A tryptophan on a β-strand, with a helix-borne tyrosine and phenylalanine nearby, marks a largely hydrophobic site on the ribosomal silencing factor RsfS from Gemmatimonadota. Facing it is a helical minibinder of 76 residues.

The target: MTEGGERSTQVVSGDELRLGDPGMPPELSLLVDAGLERHAREPVILDLRGLSDATDFFFIVSGDSDVHTRSIAENLVRRLDEHGFEPVGIEGRSSGRWILLDYVDVVVHVFLPRVREFYRLEQLWGDAPRTTVEA

The starting binder: MDRIIDRVKKFLELIEYAKKLKRKAKSEEEKKYPKDLKKKIKDAYYMLIREMASLDEDKRDEIIEIILEAFEKLRQ

Co-folded model of the target and the binder:
Amino acid sequence: MTEGGERSTQVVSGDELRLGDPGMPPELSLLVDAGLERHAREPVILDLRGLSDATDFFFIVSGDSDVHTRSIAENLVRRLDEHGFEPVGIEGRSSGRWILLDYVDVVVHVFLPRVREFYRLEQLWGDAPRTTVEA
Amino acid sequence: MDRIIDRVKKFLELIEYAKKLKRKAKSEEEKKYPKDLKKKIKDAYYMLIREMASLDEDKRDEIIEIILEAFEKLRQ
Repeated sequence: MTEGGERSTQVVSGDELRLGDPGMPPELSLLVDAGLERHAREPVILDLRGLSDATDFFFIVSGDSDVHTRSIAENLVRRLDEHGFEPVGIEGRSSGRWILLDYVDVVVHVFLPRVREFYRLEQLWGDAPRTTVEA
Repeated sequence: MDRIIDRVKKFLELIEYAKKLKRKAKSEEEKKYPKDLKKKIKDAYYMLIREMASLDEDKRDEIIEIILEAFEKLRQ
């Protein structure tokens, strides 16, 4: 993975989304770190404030297989639990095609890649400020 | 199952209504209402697919394909 070592992730749509800014939920940085610990693919954060009443942020990653998606989700839950964050809902663990972790202000989506393309959440909210995290 | 199909049909009717309003809007004020409705439709879509998570995978995906085609027609 490519570039020059310094991670200087920027929001793709001309809006910047910075994980340390005031108003950003602290669980986002934990989710990024925990996802990378299990080699989650193509992590994306969407800022839905003002665009959705369902939640404030999506954290979206892919796993290569149903075993991999479950491993990612398990580590996300573990790491957030260590910091006092418990999900109010977990869906899709058994199939592993699409696992959803509901942390109220942040909803996590762990997809198989073709399922991620099929449900098109990123396209439906294509106008949302976003951060693409480099692996 | 039958109730989910009815909800999908109502959801698709809402999408068609939003499309009609969006096409007729000519000012920023008129565009505001279709934007708010589109936001509610996206939220409703999200909540619907969460409720459908327990359905047979093939049936769920078939319904979602129909909904996503309607969204594509709504998109600018």

Every structure and outcome here is computed rather than measured. Each mutant is made from, and compared with, the incumbent, the best binder so far.

The first mutant changes aspartate 43 to glycine, aspartate 61 to glutamate and leucine 68 to methionine, and the predicted call is that binding is down. In the incumbent, Asp43 hydrogen-bonds to target Ser52 and the backbone of target Asp53, while Asp61 and Leu68 rest against target Phe118 and Arg120, respectively. The mutant cannot be placed reliably. Glycine gives up those side-chain hydrogen bonds and may loosen helix 2, though any of the substitutions could be responsible.

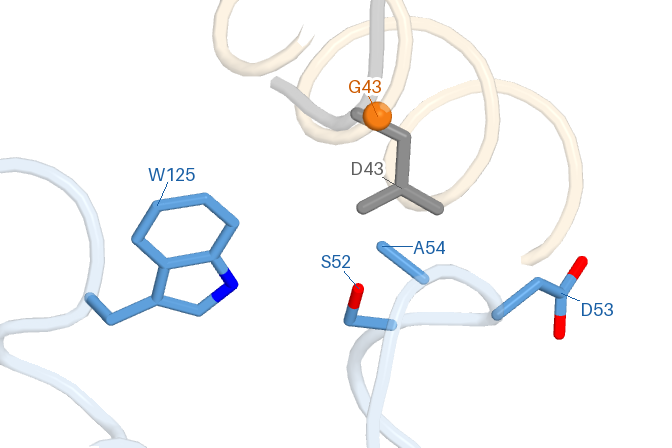
Aspartate 43 to glycine, with the old side chain gray, the new residue orange, and target Ser52, Asp53, Ala54 and Trp125 blue. These views use one predicted model apiece and draw its polar contacts as dashes; a bond that most other predictions lack is treated as absent in the text.

The mutant with lysine 39 to leucine, arginine 50 to leucine and isoleucine 64 to valine is predicted to be a weaker binder than the incumbent. Binder Lys39 and Arg50 form salt bridges with target Asp53 and Asp102, respectively, and binder Ile64 lies against target Phe118 and Tyr119. No trustworthy arrangement emerges afterward, perhaps because leucine cannot pair with those acids.

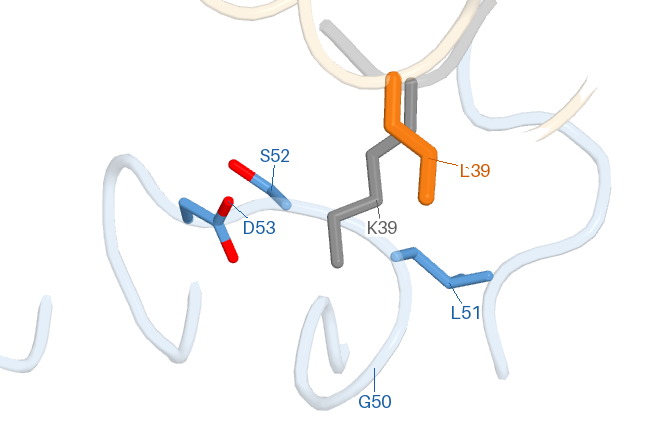
Lysine 39 to leucine, laid onto the earlier design's pose beside target Leu51, Ser52 and Asp53.

Leucine 12 to phenylalanine and alanine 53 to glutamate on the binder: modelled binding down against the incumbent. Neither original residue touches the target consistently, and the mutant's position is uncertain, so contacts do not explain the loss.

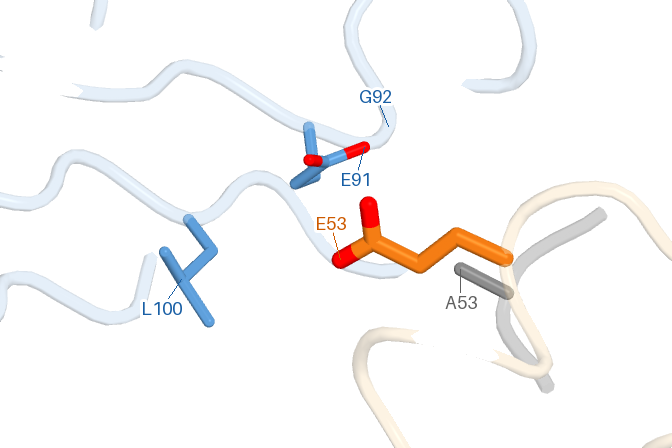
Alanine 53 to glutamate, laid onto the earlier design's pose near target Glu91, Gly92 and Leu100.

For this binder, combining tyrosine 46 to leucine, isoleucine 64 to leucine and phenylalanine 71 to tyrosine is expected to hinder binding. Binder Tyr46 sits among target Ala54, Phe58, Leu100 and His109. From helix 3, Ile64 meets target Phe118 and Tyr119, and Phe71 covers target Leu124. The mutant does not dock convincingly. Leucine may fill the tyrosine's space poorly, but that substitution is not tested alone.

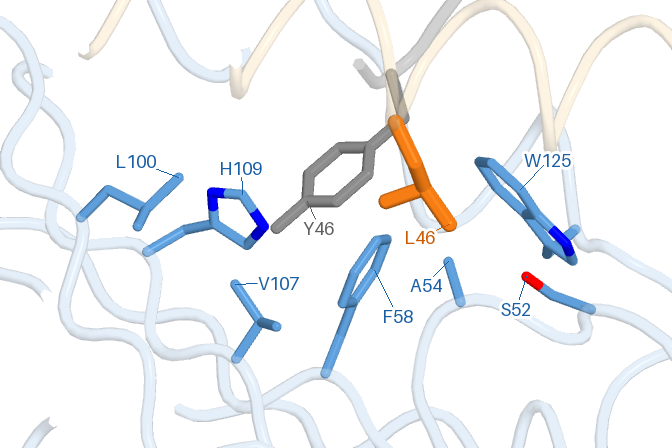
Tyrosine 46 to leucine among target Ala54, Phe58, Leu100, Val107 and His109.

If isoleucine 49 to valine is the only substitution, predicted binding is comparable. Binder Ile49 reaches target Trp98, Tyr119 and Leu121, and the shorter valine keeps the rings but loses the leucine. Elsewhere, binder Glu72 gains a salt bridge with target Arg120. Isoleucine's extra carbon seems dispensable, but the incumbent stays.

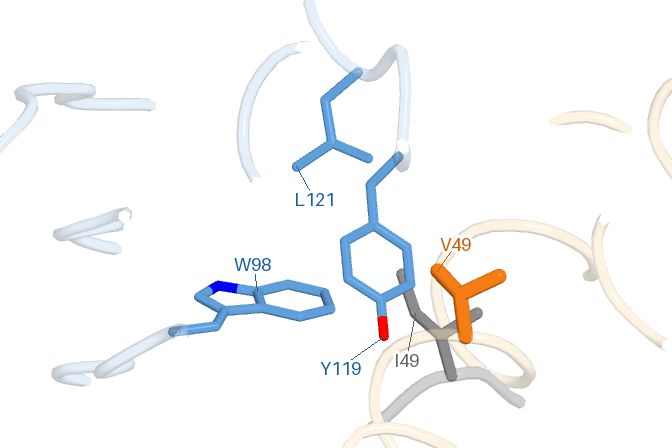
Isoleucine 49 to valine beside target Trp98, Tyr119 and Leu121.

For aspartate 43 to tyrosine, the computed call is that binding is flat. Binder Asp43 makes its hydrogen bonds while close to the like charge of target Asp53. Tyrosine gives up both bonds and charge to lean on target Asp53 and Ala54. The binder shifts, and its Lys39 loses contact with target Ser52 and the salt bridge to target Asp53. Gains and losses may cancel, and the substitution is not kept.

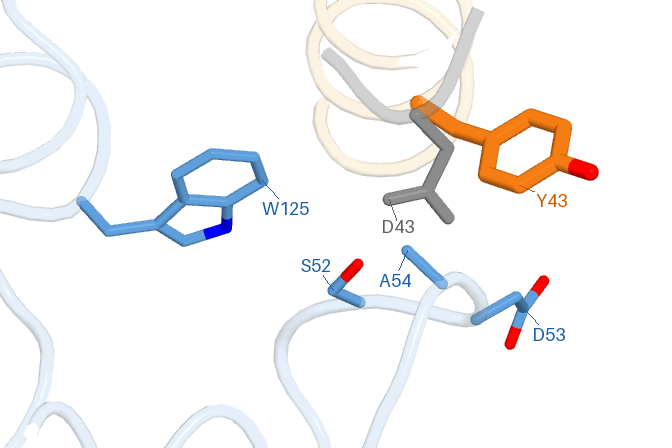
Aspartate 43 to tyrosine beside target Ser52, Asp53, Ala54 and Trp125.

The mutant carrying aspartate 43 to leucine, tyrosine 46 to glutamate and leucine 68 to glycine is modelled as a weaker binder than the incumbent. The original residues engage, in order, the target's Ser52 loop, Phe58 patch and Arg120, and their replacements cannot be located with confidence. Burying glutamate in a mostly nonpolar patch is probably costly, and glycine may destabilize helix 3.

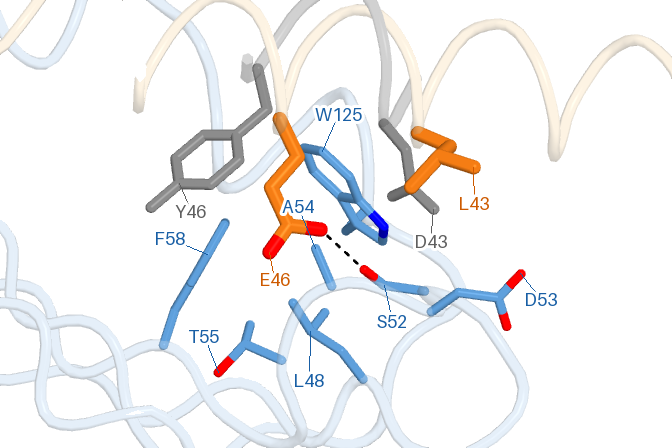
Tyrosine 46 to glutamate and aspartate 43 to leucine, with target Ser52, Asp53, Ala54, Phe58 and Trp125.

Tyrosine 45 to tryptophan, tyrosine 46 to phenylalanine and glutamate 57 to tryptophan: predicted binding down against the incumbent. Binder Tyr45 hydrogen-bonds to the backbone of target Tyr119, Tyr46 occupies the target's Phe58 patch, and binder Glu57 pairs with target Arg97. The mutant has no dependable placement. Both hydroxyls and a charge disappear together, so their separate importance is unknown.

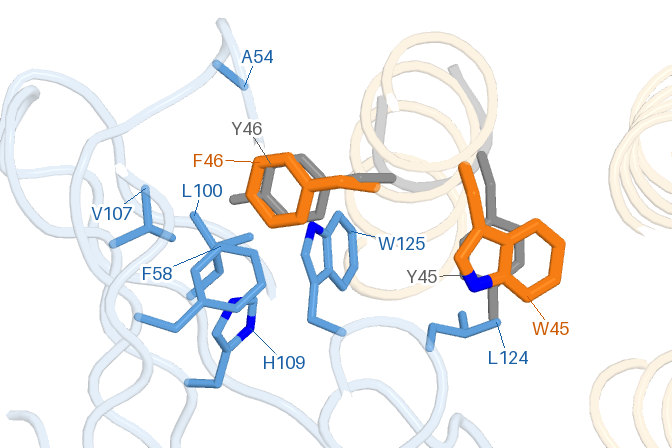
Tyrosine 46 to phenylalanine and tyrosine 45 to tryptophan, with target Phe58, Leu100, His109, Leu124 and Trp125.

For this binder, arginine 50 to histidine with arginine 60 to methionine and leucine 68 to tyrosine is predicted to hinder binding. In the incumbent, Arg50 lies over target Leu100 and pairs with target Asp102, Arg60 hydrogen-bonds to target Tyr119, and Leu68 meets target Arg120. The new contacts are uncertain, but histidine, shorter and mostly neutral, is probably a poor stand-in for arginine.

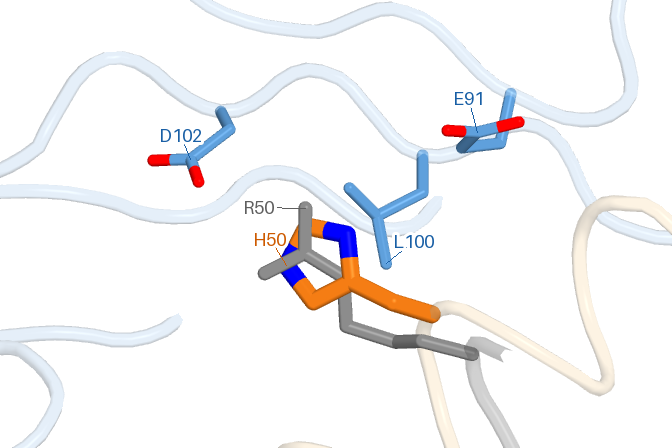
Arginine 50 to histidine near target Glu91, Leu100 and Asp102.

If lysine 38 to leucine, lysine 40 to glutamate and serine 54 to arginine are made together, binding is expected to be better. Binder Ser54 has no lasting target contact, whereas arginine reaches target Glu91 and forms a salt bridge. Binder positions 38 and 40 stay off the interface, and binder Arg60 loses its hydrogen bond to target Tyr119. The new charge pair is a plausible cause, though not an isolated one. All three substitutions enter the incumbent.

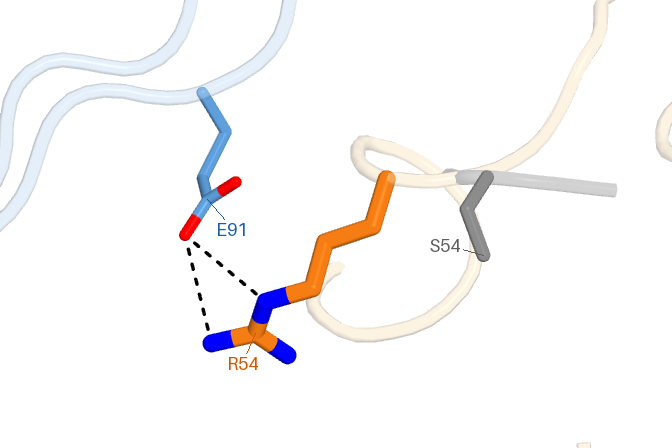
Serine 54 to arginine beside target Glu91.

For isoleucine 49 to alanine, the predicted call is that binding is up. Like valine, alanine keeps target Trp98 and Tyr119 and lets go of target Leu121, so contacts alone do not explain why only alanine gains. A lone methyl may let helix 2 settle against the rings better than a branched side chain, and alanine also favors helices, although valine was tried in a different incumbent. Ala49 is carried forward.

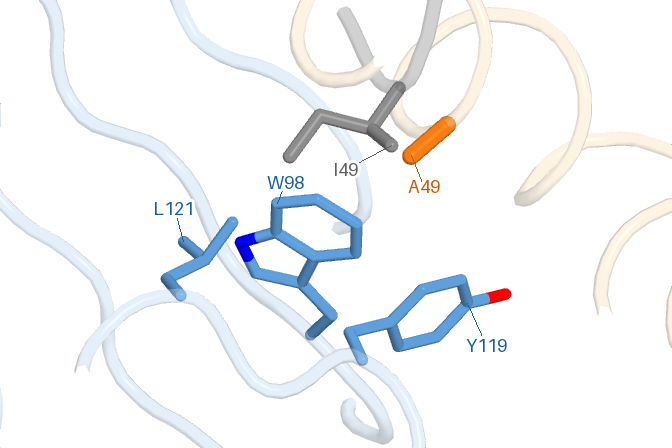
Isoleucine 49 to alanine beside target Trp98, Tyr119 and Leu121.

The mutant with isoleucine 15 to valine and alanine 53 to glutamate is predicted to be a far stronger binder than the incumbent. Binder Ala53 by now touches target Trp98. Glutamate keeps that contact, adds a salt bridge to target Arg97, and both rests on and hydrogen-bonds to target Tyr119. Binder Met52 and Arg60 gain contact with target Phe118, while binder Arg54 loses its bridge to target Glu91.

Binder position 15 stays off the interface, making Glu53 the likelier contributor, though it is not tested alone. The same glutamate fared worse earlier, alongside binder Phe12 and with Ile49 still in place, so context appears to matter. Both substitutions are kept.

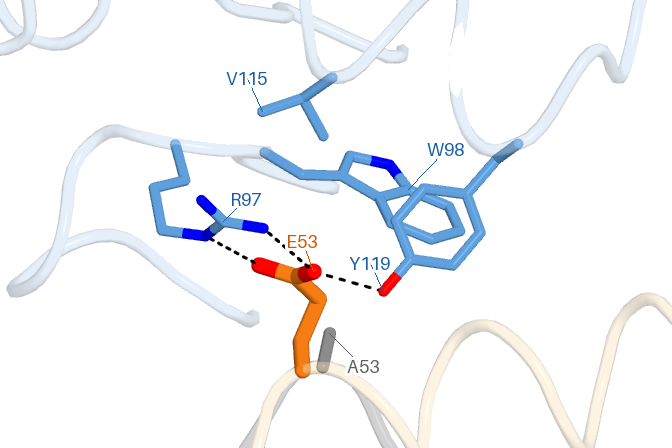
Alanine 53 to glutamate among target Arg97, Trp98, Val115 and Tyr119.

Methionine 1 to phenylalanine, leucine 12 to phenylalanine and alanine 18 to glycine: computed binding far down against the incumbent. None of these positions holds a target contact before or after. Yet binder Met52 leaves target Phe118 and Tyr119, and binder Arg60 leaves Phe118, while binder Asp61 and Ile64 gain contacts on those rings. Changes in helix 1 may be disturbing the binding helices indirectly.

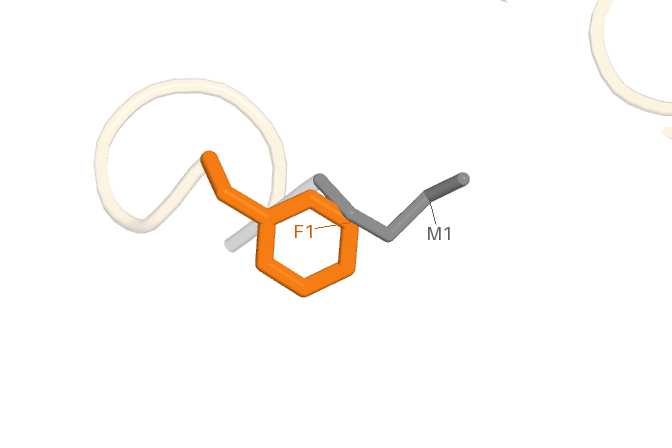
Methionine 1 to phenylalanine, with no target residue close enough to draw.

For this binder, methionine 1 to phenylalanine with leucine 12 to phenylalanine and methionine 47 to tyrosine is expected to hinder binding greatly. Binder positions 1 and 12 remain off the interface, and position 47 only grazes target Ala54 with either side chain. Binder Met52 again loses target Phe118, a small change that hardly accounts for so large a drop.

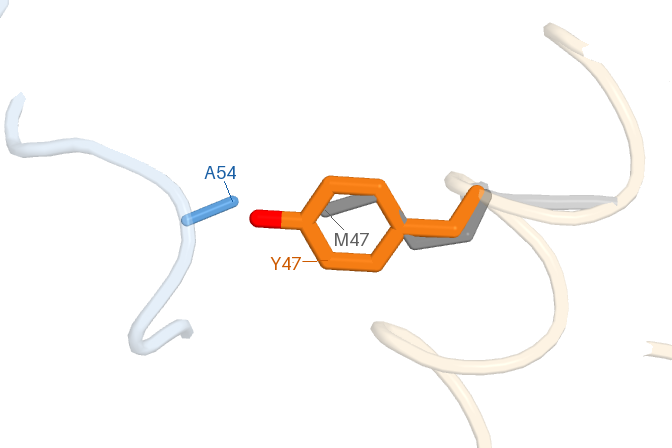
Methionine 47 to tyrosine near target Ala54.

If isoleucine 4 to tyrosine and leucine 12 to phenylalanine are made, modelled binding is far poorer. Neither position engages the target steadily in either form. Binder Arg54 regains its bridge to target Glu91, but binder Met52 and Arg60 lose target Phe118, and binder Phe71 loses target Leu124. Added bulk in helix 1 may distort the bundle.

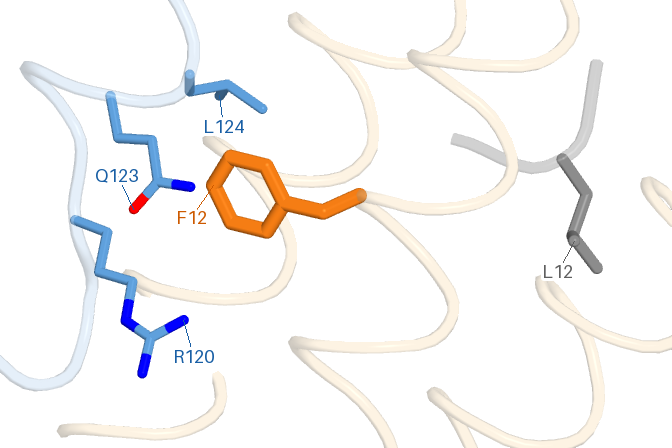
Leucine 12 to phenylalanine, with the old binder laid onto the new pose near target Arg120, Gln123 and Leu124.

For valine 8 to alanine with leucine 12 to phenylalanine, the predicted call is that binding is down. These helix 1 positions lack persistent target contacts before and after, so the interface offers no explanation. Shrinking a neighbor one turn away might make room for phenylalanine, but the pair still falls short of the incumbent.

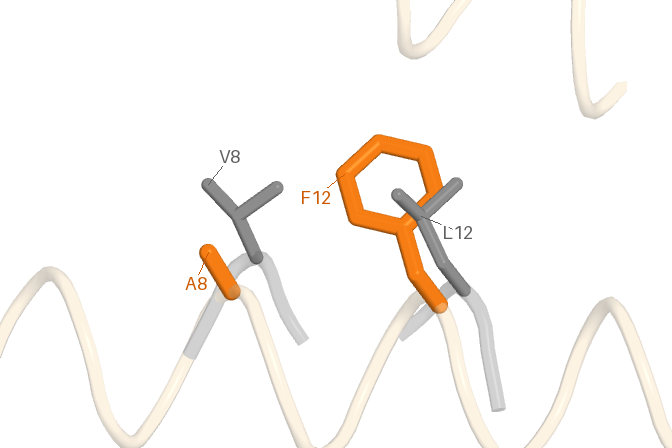
Valine 8 to alanine and leucine 12 to phenylalanine, with no target residue close enough to draw.

The best design overall carries Val15, Leu38, Glu40, Ala49, Glu53 and Arg54. Its interface is modelled with confidence, and it is predicted to bind far better than the starting binder.

Its sequence: MDRIIDRVKKFLELVEYAKKLKRKAKSEEEKKYPKDLLKEIKDAYYMLAREMERLDEDKRDEIIEIILEAFEKLRQ

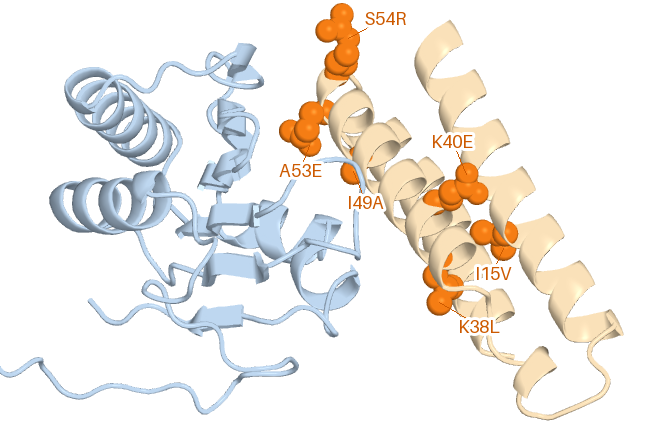
The whole final complex, with the target pale blue, the binder pale orange and the side chains that differ from the start as orange spheres.

Against this target, the predictions favor a helix that brings a small side chain and an acid to target Trp98 and Tyr119. Alanine at binder position 49 is the only gain shown in isolation. Glutamate one turn later, at 53, belongs to the largest gain and pairs with target Arg97. Arginine at binder position 54 arrives with an improvement, but its salt bridge does not last.

The favored design also keeps several original residues, whose support comes mostly from their contacts and from mutants with multiple substitutions. Binder Tyr46 supplies an aromatic ring to the patch around target Phe58, and binder Tyr45 a hydrogen bond to the target backbone. Long positive side chains at binder positions 39, 42 and 50 meet target Asp53, Asp127 and Glu91, respectively, while binder position 43 accepts aspartate or tyrosine. The binder's nonpolar Met52 and Ile64 cover target Phe118, and its Phe71 covers target Leu124.

The predictions disfavor combinations that replace binder Tyr46 or Arg50, or that put glycine into a helix. They also disfavor every mutant with phenylalanine at binder position 12, which suggests keeping leucine there to preserve the packing behind the binding face.